Client: My target is holo-[acyl-carrier-protein] synthase from Gammaproteobacteria. Which site are we discussing?

The target sequence: MIVGIGTDLIQVGRIRKALNRLGDRFARRILTPEELTVFLSHYDQAAFLAKRFAAKEALSKALNTGIGAISWQNVQISNTSAGAPGIRLHGHAQELFIQRGGRNIFLSLSDERDYALAFVVLSSEGS

The starting minibinder, 64 residues long: HPKPFKMKLFTEGGVGIIVHPLNGETFTAEELEKIKQAWIEAAKAPTAEEVFEKFKKAVEKILQ

Structure prediction before any mutation:
């Protein structure tokens, strides 16, 4: 059963401008420590960050809370061993997800030219 | 006549859209795949308003 769907589209150029102006402080605000480790060695840091930004925004919309009600640090994007992206929740985001009957989170990431796209589905059915 | 759902556009933090089922309804795996593809196609539009309208019309048709 589907609890909710959230999407987000962000311009990579906006993220790049923020990184240039604010430096790593901007990335540290959005990324978990695990994500930051990958970011620091990534060949296209702006694109990497834009995808995580879009994913976390899409997740917050799927929860119907917006990002202000949950922390950027409560949401971690990682890849499975097969390479597919996924979301893990912590803290208040996890509590809200469980309260809504959530069991699984599905994430789709894509990019089009200078945009990052995220599509998040919250499901009440187990794996 | 179509499945009841809520849809809302957010323009802070990028162009974001929610699609939530209402009244105890849900979406099938086939509907989810169509909605995802409709999102990818709608995201190509030049403005947030055009993205939202294109996506909304596609979702309405899918859930009809």
């Amino acid at each position: 059963m589907i609890v909710g769907i959230g999407t987000d589209l962000i311009q990579v150029g906006r993220i790049r401008k923020a990184l240039n102006r604010l430096g790593d402080r901007f990335a540290r605000r959005i990324l978990t420590p695990e994500e930051l480790t990958v970011f620091l060695s990534h060949y296209d840091q702006a694109a990497f960050l834009a995808k995580r930004f879009a994913a976390k925004e899409a997740l917050s919309k799927a929860l119907n809370t917006g990002i202000g009600a949950i922390s950027w640090q409560n949401v971690q994007i990682s890849n499975t061993s097969a390479g597919a992206p996924g979301i893990r929740l912590h803290g208040h985001a996890q509590e809200l997800f469980i309260q809504r009957g959530g069991r699984n989170i599905f994430l789709s990431l894509s990019d089009e030219r200078d945009y990052a796209l995220a599509f998040v589905v919250l499901s009440s059915e187990g794996s | 006549h179509p499945k009841p759902f809520k849809m809302k556009l957010f323009t802070e933090g990028g162009v974001g859209i929610i699609v939530h089922p209402l009244n105890g309804e849900t979406f099938t795996a086939e509907e989810l795949e169509k909605i995802k593809q409709a999102w990818i196609e709608a995201a190509k539009a030049p403005t947030a308003e055009e993205v939202f309208e294109k996506f909304k019309k596609a979702v309405e048709k899918i859930l009809q």

Consultant: The site spans the target's N-terminal strand and neighbouring strands, helices and loops. All structures and effects of sequence changes here are inferred from computational predictions, not measured.

Client: Binder His20 touches target Gly4, Ala62 and Asn64, and binder Leu32 touches target Ile2, Ile5 and Val121. Does a variant with threonine in place of His20 and phenylalanine in place of Leu32 bind more poorly, as my colleague thinks?

Consultant: Yes, it is predicted to bind far more poorly than the start. No reliable complex emerges, and neither replacement can be blamed alone.

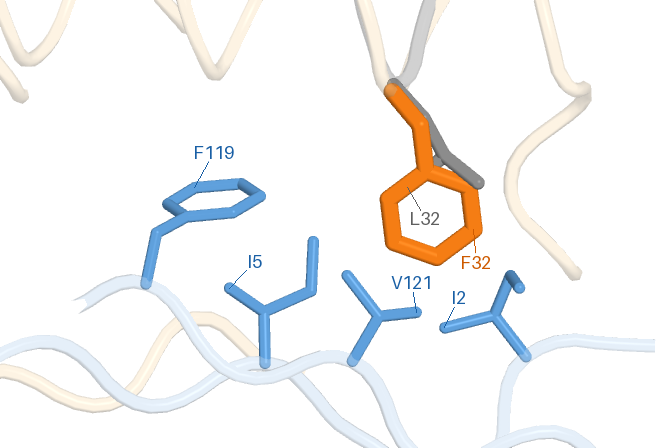
Phenylalanine (orange) in place of Leu32 (gray), overlaid on the earlier pose, with target Ile2, Ile5, Phe119 and Val121 (blue). Here and below, any dashes link polar atoms that lie close in one sampled model; only those that persist from model to model count as bonds in the text.

Client: Briefly, how does histidine in place of Phe55, which grazes target Thr7, change binding?

Consultant: It erodes predicted binding severely, leaving the placement uncertain. So slight a contact hardly explains that; perhaps Phe55 supports the binder's own core.

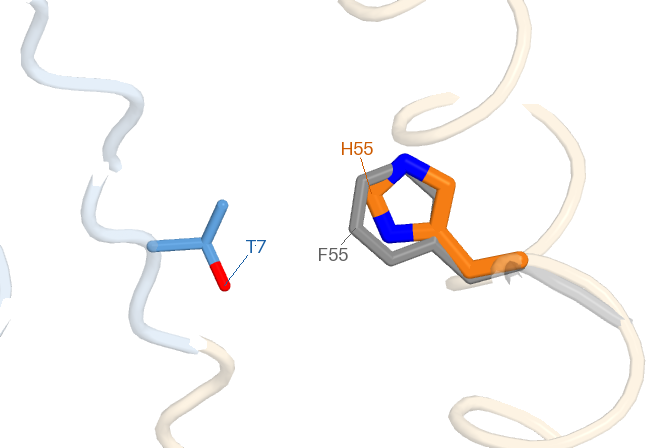
Histidine in place of Phe55, overlaid on the earlier pose, with target Thr7.

Client: Phe27, in a binder loop, rests against target Ile2 and Ile5. Does valine in its place weaken or strengthen the grip?

Consultant: It greatly weakens the modelled grip, with no dependable pose. Valine is probably too short to cover both isoleucines.

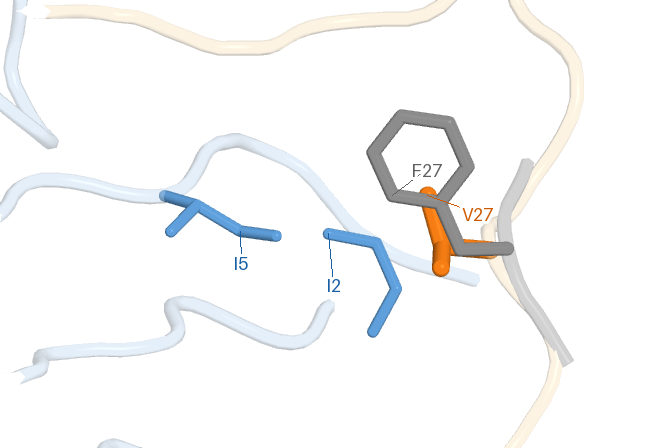
Valine in place of Phe27, overlaid on the earlier pose, with target Ile2 and Ile5.

Client: Trp39, on the binder's first helix, touches target Thr7, Asp8, Leu9 and Phe119 and hydrogen-bonds to the backbone of target Ala118. Verdict on leucine in its place?

Consultant: Highly detrimental in the prediction, which finds no convincing complex. Leucine lacks the broad ring and its hydrogen-bond donor, and both probably matter.

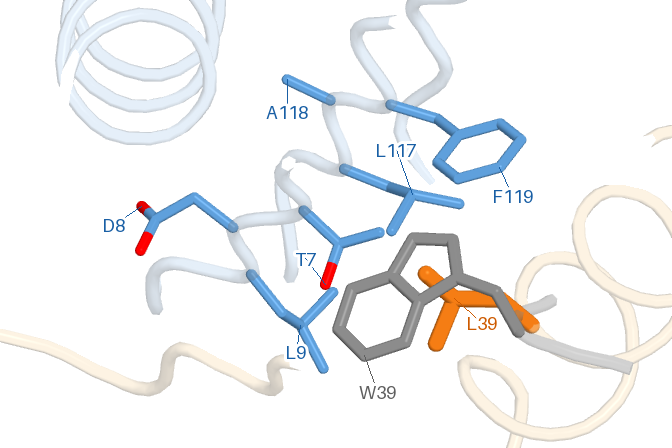
Leucine in place of Trp39, with target Thr7, Leu9, Ala118 and Phe119.

Client: What does isoleucine in place of that same Trp39 do to affinity?

Consultant: It lowers expected affinity sharply, again without a settled pose. Hydrophobicity alone seems insufficient here.

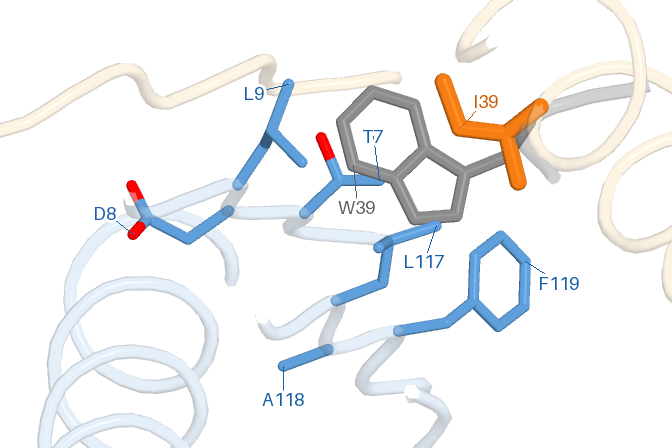
Isoleucine in place of Trp39, overlaid on the earlier pose, with target Leu9, Ala118 and Phe119.

Client: Suppose aspartate goes in place of Pro21, which brushes target Ile2 from the binder's second strand. What happens?

Consultant: Predicted binding drops steeply, and the docking becomes unclear. That faint contact explains little, though a charge may be unwelcome beside hydrophobic residues.

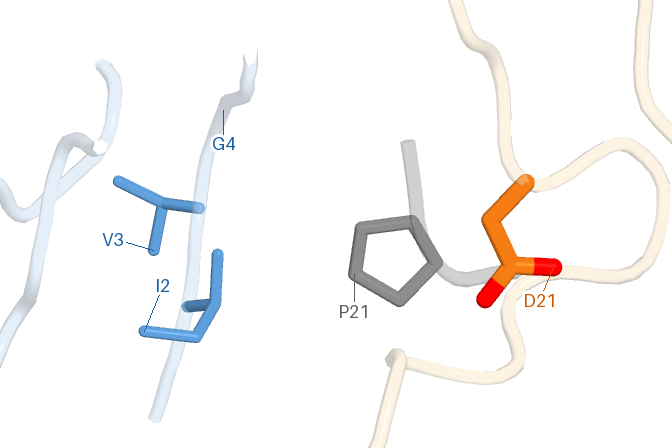
Aspartate in place of Pro21, with target Ile2, Val3 and Gly4.

Client: Binder Ile17 makes backbone hydrogen bonds with target Thr7. My colleague expects poorer binding with serine in its place. Do you?

Consultant: Yes, far poorer as modelled, with no trustworthy pose. Serine could make the same backbone bonds, so the loss may reflect isoleucine's bulk and preference for strands.

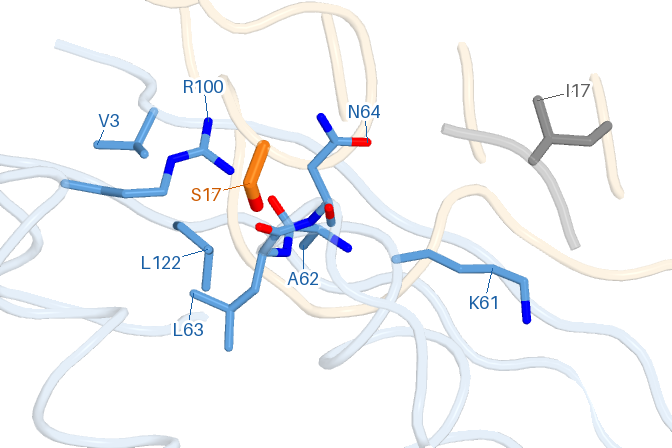
Serine in place of Ile17, overlaid on the earlier pose, with target Lys61, Ala62 and Asn64.

Client: How does serine in place of His20, beside target Gly4, Ala62 and Asn64, change binding?

Consultant: It erodes computed binding heavily, and no clear arrangement remains. Serine probably cannot span those residues as the ring does.

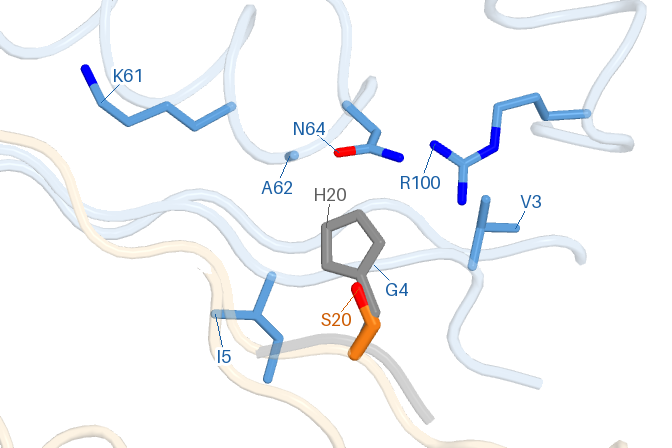
Serine in place of His20, overlaid on the earlier pose, with target Gly4, Ala62 and Asn64.

Client: Binder Gly16 just reaches target Thr7, Asp8 and Lys61. Does aspartate in its place weaken or strengthen the grip?

Consultant: It greatly weakens the predicted grip, leaving the pose unresolved. An added side chain may crowd the strand or repel target Asp8.

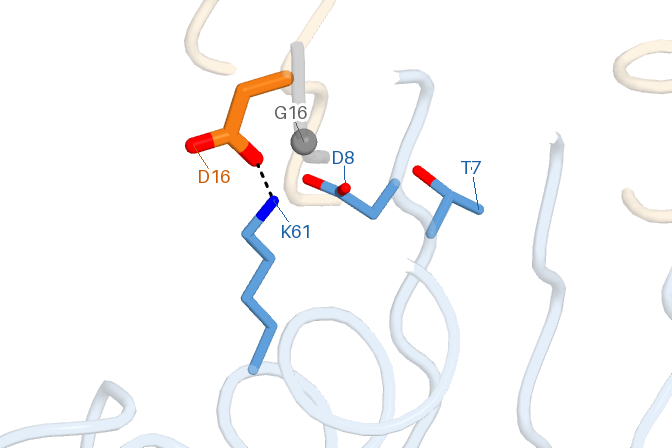
Aspartate in place of Gly16, with target Thr7, Asp8 and Lys61.

Client: Binder Val19 pairs backbones with target Ile5 and leans on it, while binder Leu32 meets target Ile2, Ile5 and Val121. Verdict on methionine in place of Val19 with tyrosine in place of Leu32?

Consultant: Strongly detrimental by prediction, with no credible docking. Extra bulk at either position could be responsible. The start remains the best design so far.

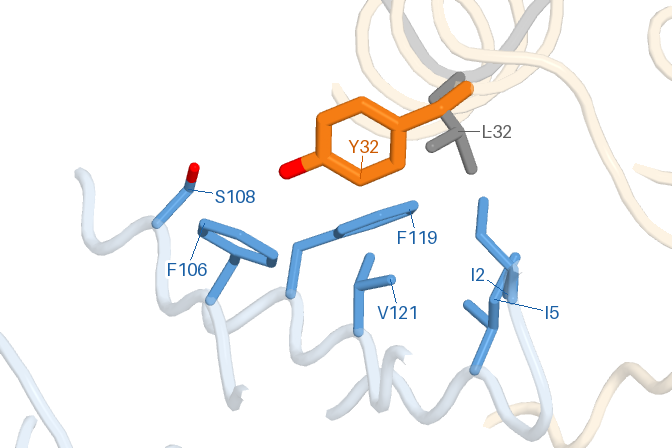
Tyrosine in place of Leu32, with target Ile2, Ile5, Phe119 and Val121.

Client: What does alanine in place of Leu32, at that same hydrophobic patch, do to affinity?

Consultant: It raises predicted affinity greatly, and this becomes the best design so far. Alanine only skims target Ile2, Ile5 and Phe119. However, binder Phe27 gains a backbone hydrogen bond with target Ile2 as binder Thr26 loses its bond there, and binder Pro21 and Phe55 settle against target Val3 and Thr7, respectively. A small side chain may let its neighbours seat closer.

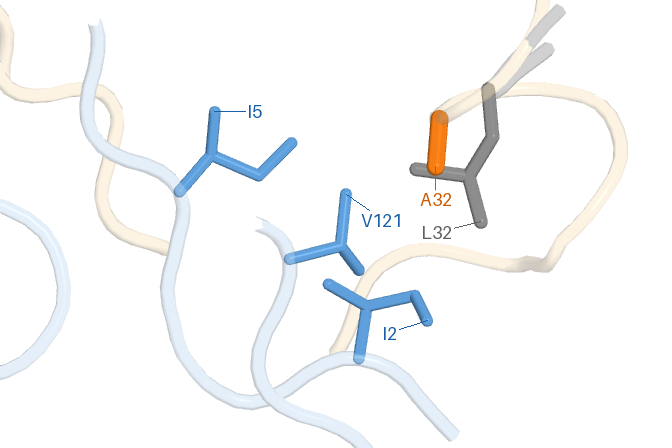
Alanine in place of Leu32, with target Ile2, Ile5 and Val121.

Client: Keeping Ala32, suppose we add leucine in place of Phe27, which covers target Ile2 and Ile5, and methionine in place of Phe55, now on target Thr7. What happens?

Consultant: Modelled binding decreases sharply. Leu27 keeps the old contacts, but Met55 has no stable hold on the target. Binder Val19 stops leaning on target Ile5, although binder Trp39 reaches target Leu117. Either lost ring may have helped shape the interface.

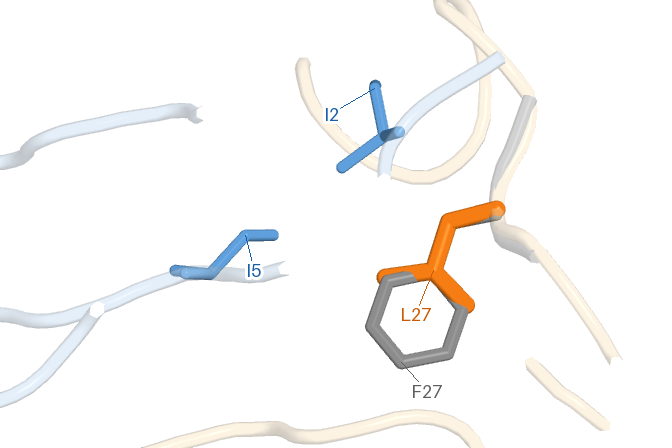
Leucine in place of Phe27, with target Ile2 and Ile5.

Client: Binder strand residues Phe10 and Ile18 both touch target Lys61. Does glutamate in place of Phe10 with serine in place of Ile18 bind more poorly, as my colleague suspects?

Consultant: No, it is predicted to bind more strongly, so both join Ala32 in the best design so far. Both still touch target Lys61, and binder Trp39 gains target Leu117. Polar neighbours, especially a negative one, plausibly suit lysine, but neither replacement earns the credit alone.

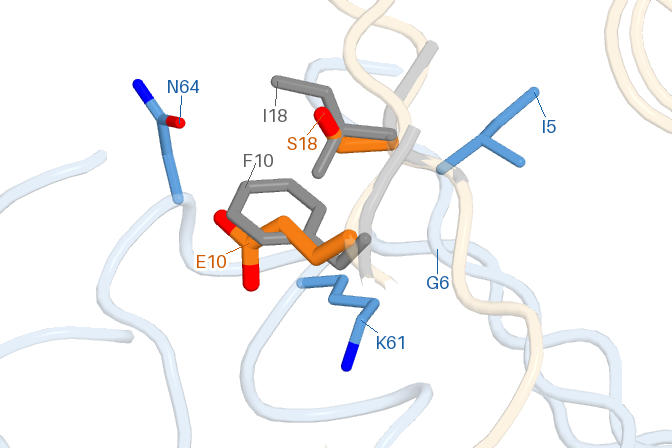
Serine in place of Ile18 and glutamate in place of Phe10, with target Ile5, Gly6, Lys61 and Asn64.

Client: Binder Val19 pairs with target Ile5, and binder Ile35 touches target Ile5 and Phe119. How does aspartate in place of Val19 with valine in place of Ile35 change binding?

Consultant: It erodes expected binding badly, with no reliable pose. Burying a charge could be costly, as could shortening the helix residue.

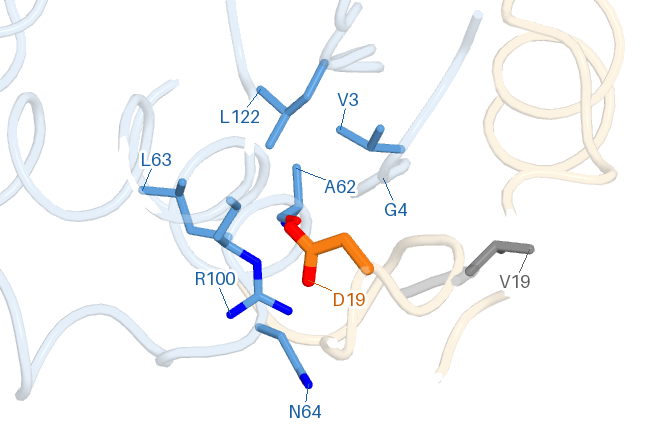
Aspartate in place of Val19, overlaid on the earlier pose, with target Val3, Gly4 and Ala62.

Client: Binder Phe27 covers target Ile2 and Ile5, and binder Trp39 lies among target Leu9, Leu117 and Phe119. Does valine in place of Phe27 with aspartate in place of Trp39 weaken or strengthen the grip?

Consultant: It weakens the computed grip drastically, leaving the placement unclear. Two aromatic anchors are probably lost, consistent with the earlier single replacements.

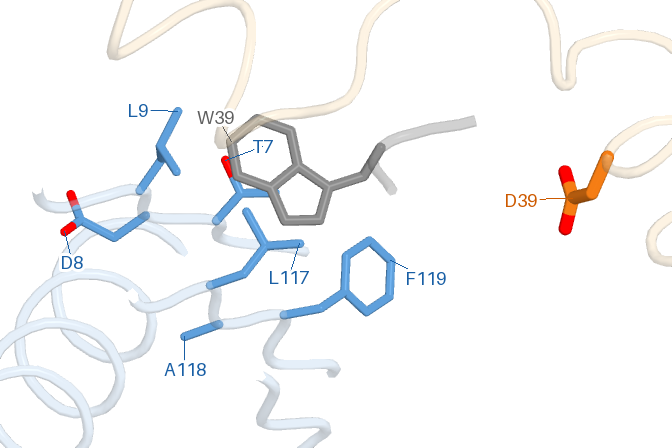
Aspartate in place of Trp39, overlaid on the earlier pose, with target Leu9, Leu117 and Phe119.

Client: Binder Val15 pairs with and rests on target Leu9. Binder His20 now hydrogen-bonds to the backbones of target Lys61 and Ala62 and touches Ala62 and Asn64. Verdict on tyrosine in place of Val15 with isoleucine in place of His20?

Consultant: Very detrimental, as modelled. Tyr15 keeps the backbone bond but loses the packing, and Ile20 retains only target Asn64. Binder Trp39 also loses target Leu117. Isoleucine's inability to make side-chain hydrogen bonds may contribute.

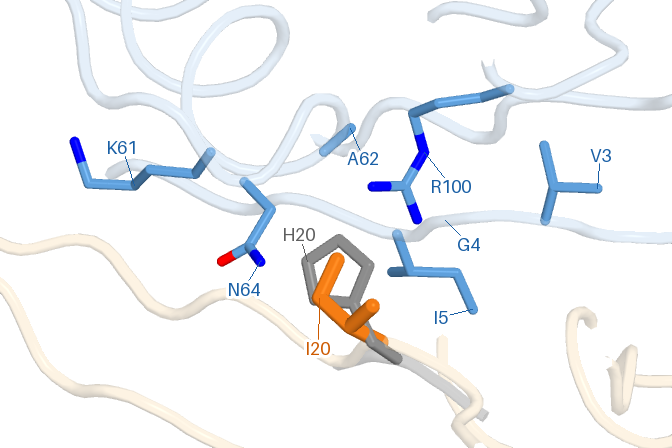
Isoleucine in place of His20, with target Lys61, Ala62 and Asn64.

Client: Binder loop residue Gly14 skims target Asp8, Leu9, Ile10 and Arg14, and binder Phe27 holds target Ile2 and Ile5. What does glutamine in place of Gly14 with methionine in place of Phe27 do to affinity?

Consultant: It lowers predicted affinity greatly. Gln14 hydrogen-bonds to target Asp8 and touches target Ile10, but Met27 loses the backbone bond with target Ile2, and binder Val15 and Val19 lose their packing. The new polar contacts apparently cannot offset a looser fit along the strand.

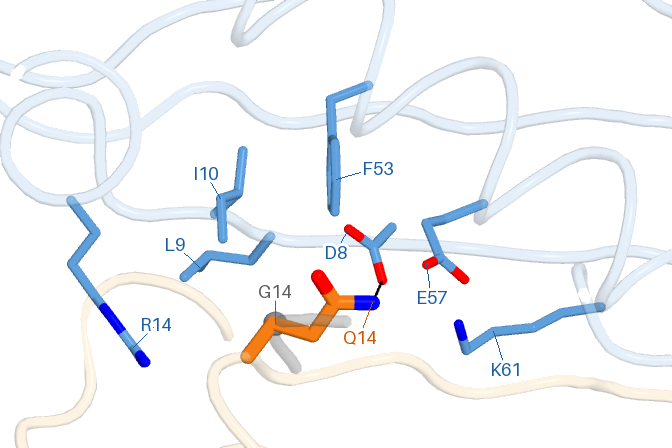
Glutamine in place of Gly14, with target Asp8, Leu9, Ile10 and Arg14.

Client: Suppose isoleucine goes in place of Met7 and proline in place of Ala48, neither of which steadily touches the target. What happens?

Consultant: Predicted binding decreases. Neither new residue engages the target, yet binder Val19, Trp39 and Phe55 lose some packing, while binder Ala43 gains target Leu9. The effect looks indirect, perhaps through the binder's fold.

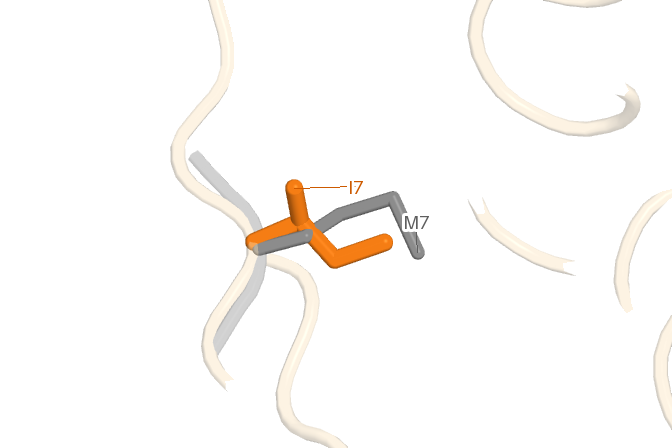
Isoleucine in place of Met7, with no target residue near enough to draw.

Client: Which design is best overall?

Consultant: The one carrying Glu10, Ser18 and Ala32, predicted to bind far better than the start, with a confidently modelled interface.

Its sequence: HPKPFKMKLETEGGVGISVHPLNGETFTAEEAEKIKQAWIEAAKAPTAEEVFEKFKKAVEKILQ

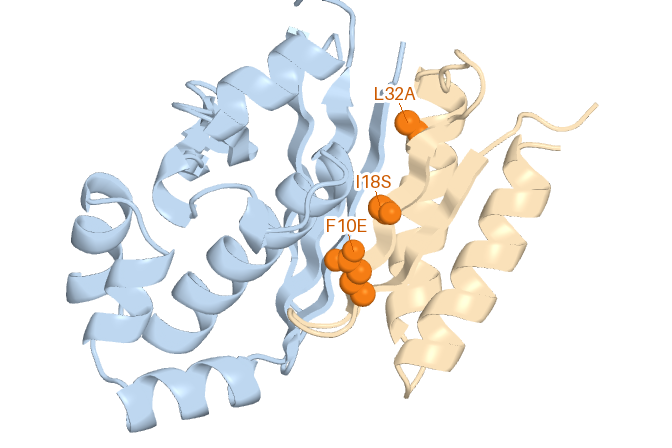
The final complex, with the target pale blue, the binder pale orange and side chains differing from the start as orange spheres.

Client: What does this target want from a binder?

Consultant: The predictions favor a binder strand whose Val15, Ile17 and Val19 pair with target Leu9, Thr7 and Ile5. They favor aromatic anchors too: binder Phe27 on target Ile2 and Ile5, and binder Trp39 against target Leu9 and Phe119. Binder His20 supplies hydrogen bonds, and Phe55 seems worth keeping.

They also prefer a small residue at binder position 32 and, taken as a pair, Glu10 and Ser18 beside target Lys61. They disfavor shrinking the aromatic residues, replacing His20, and putting aspartate along the pairing strand.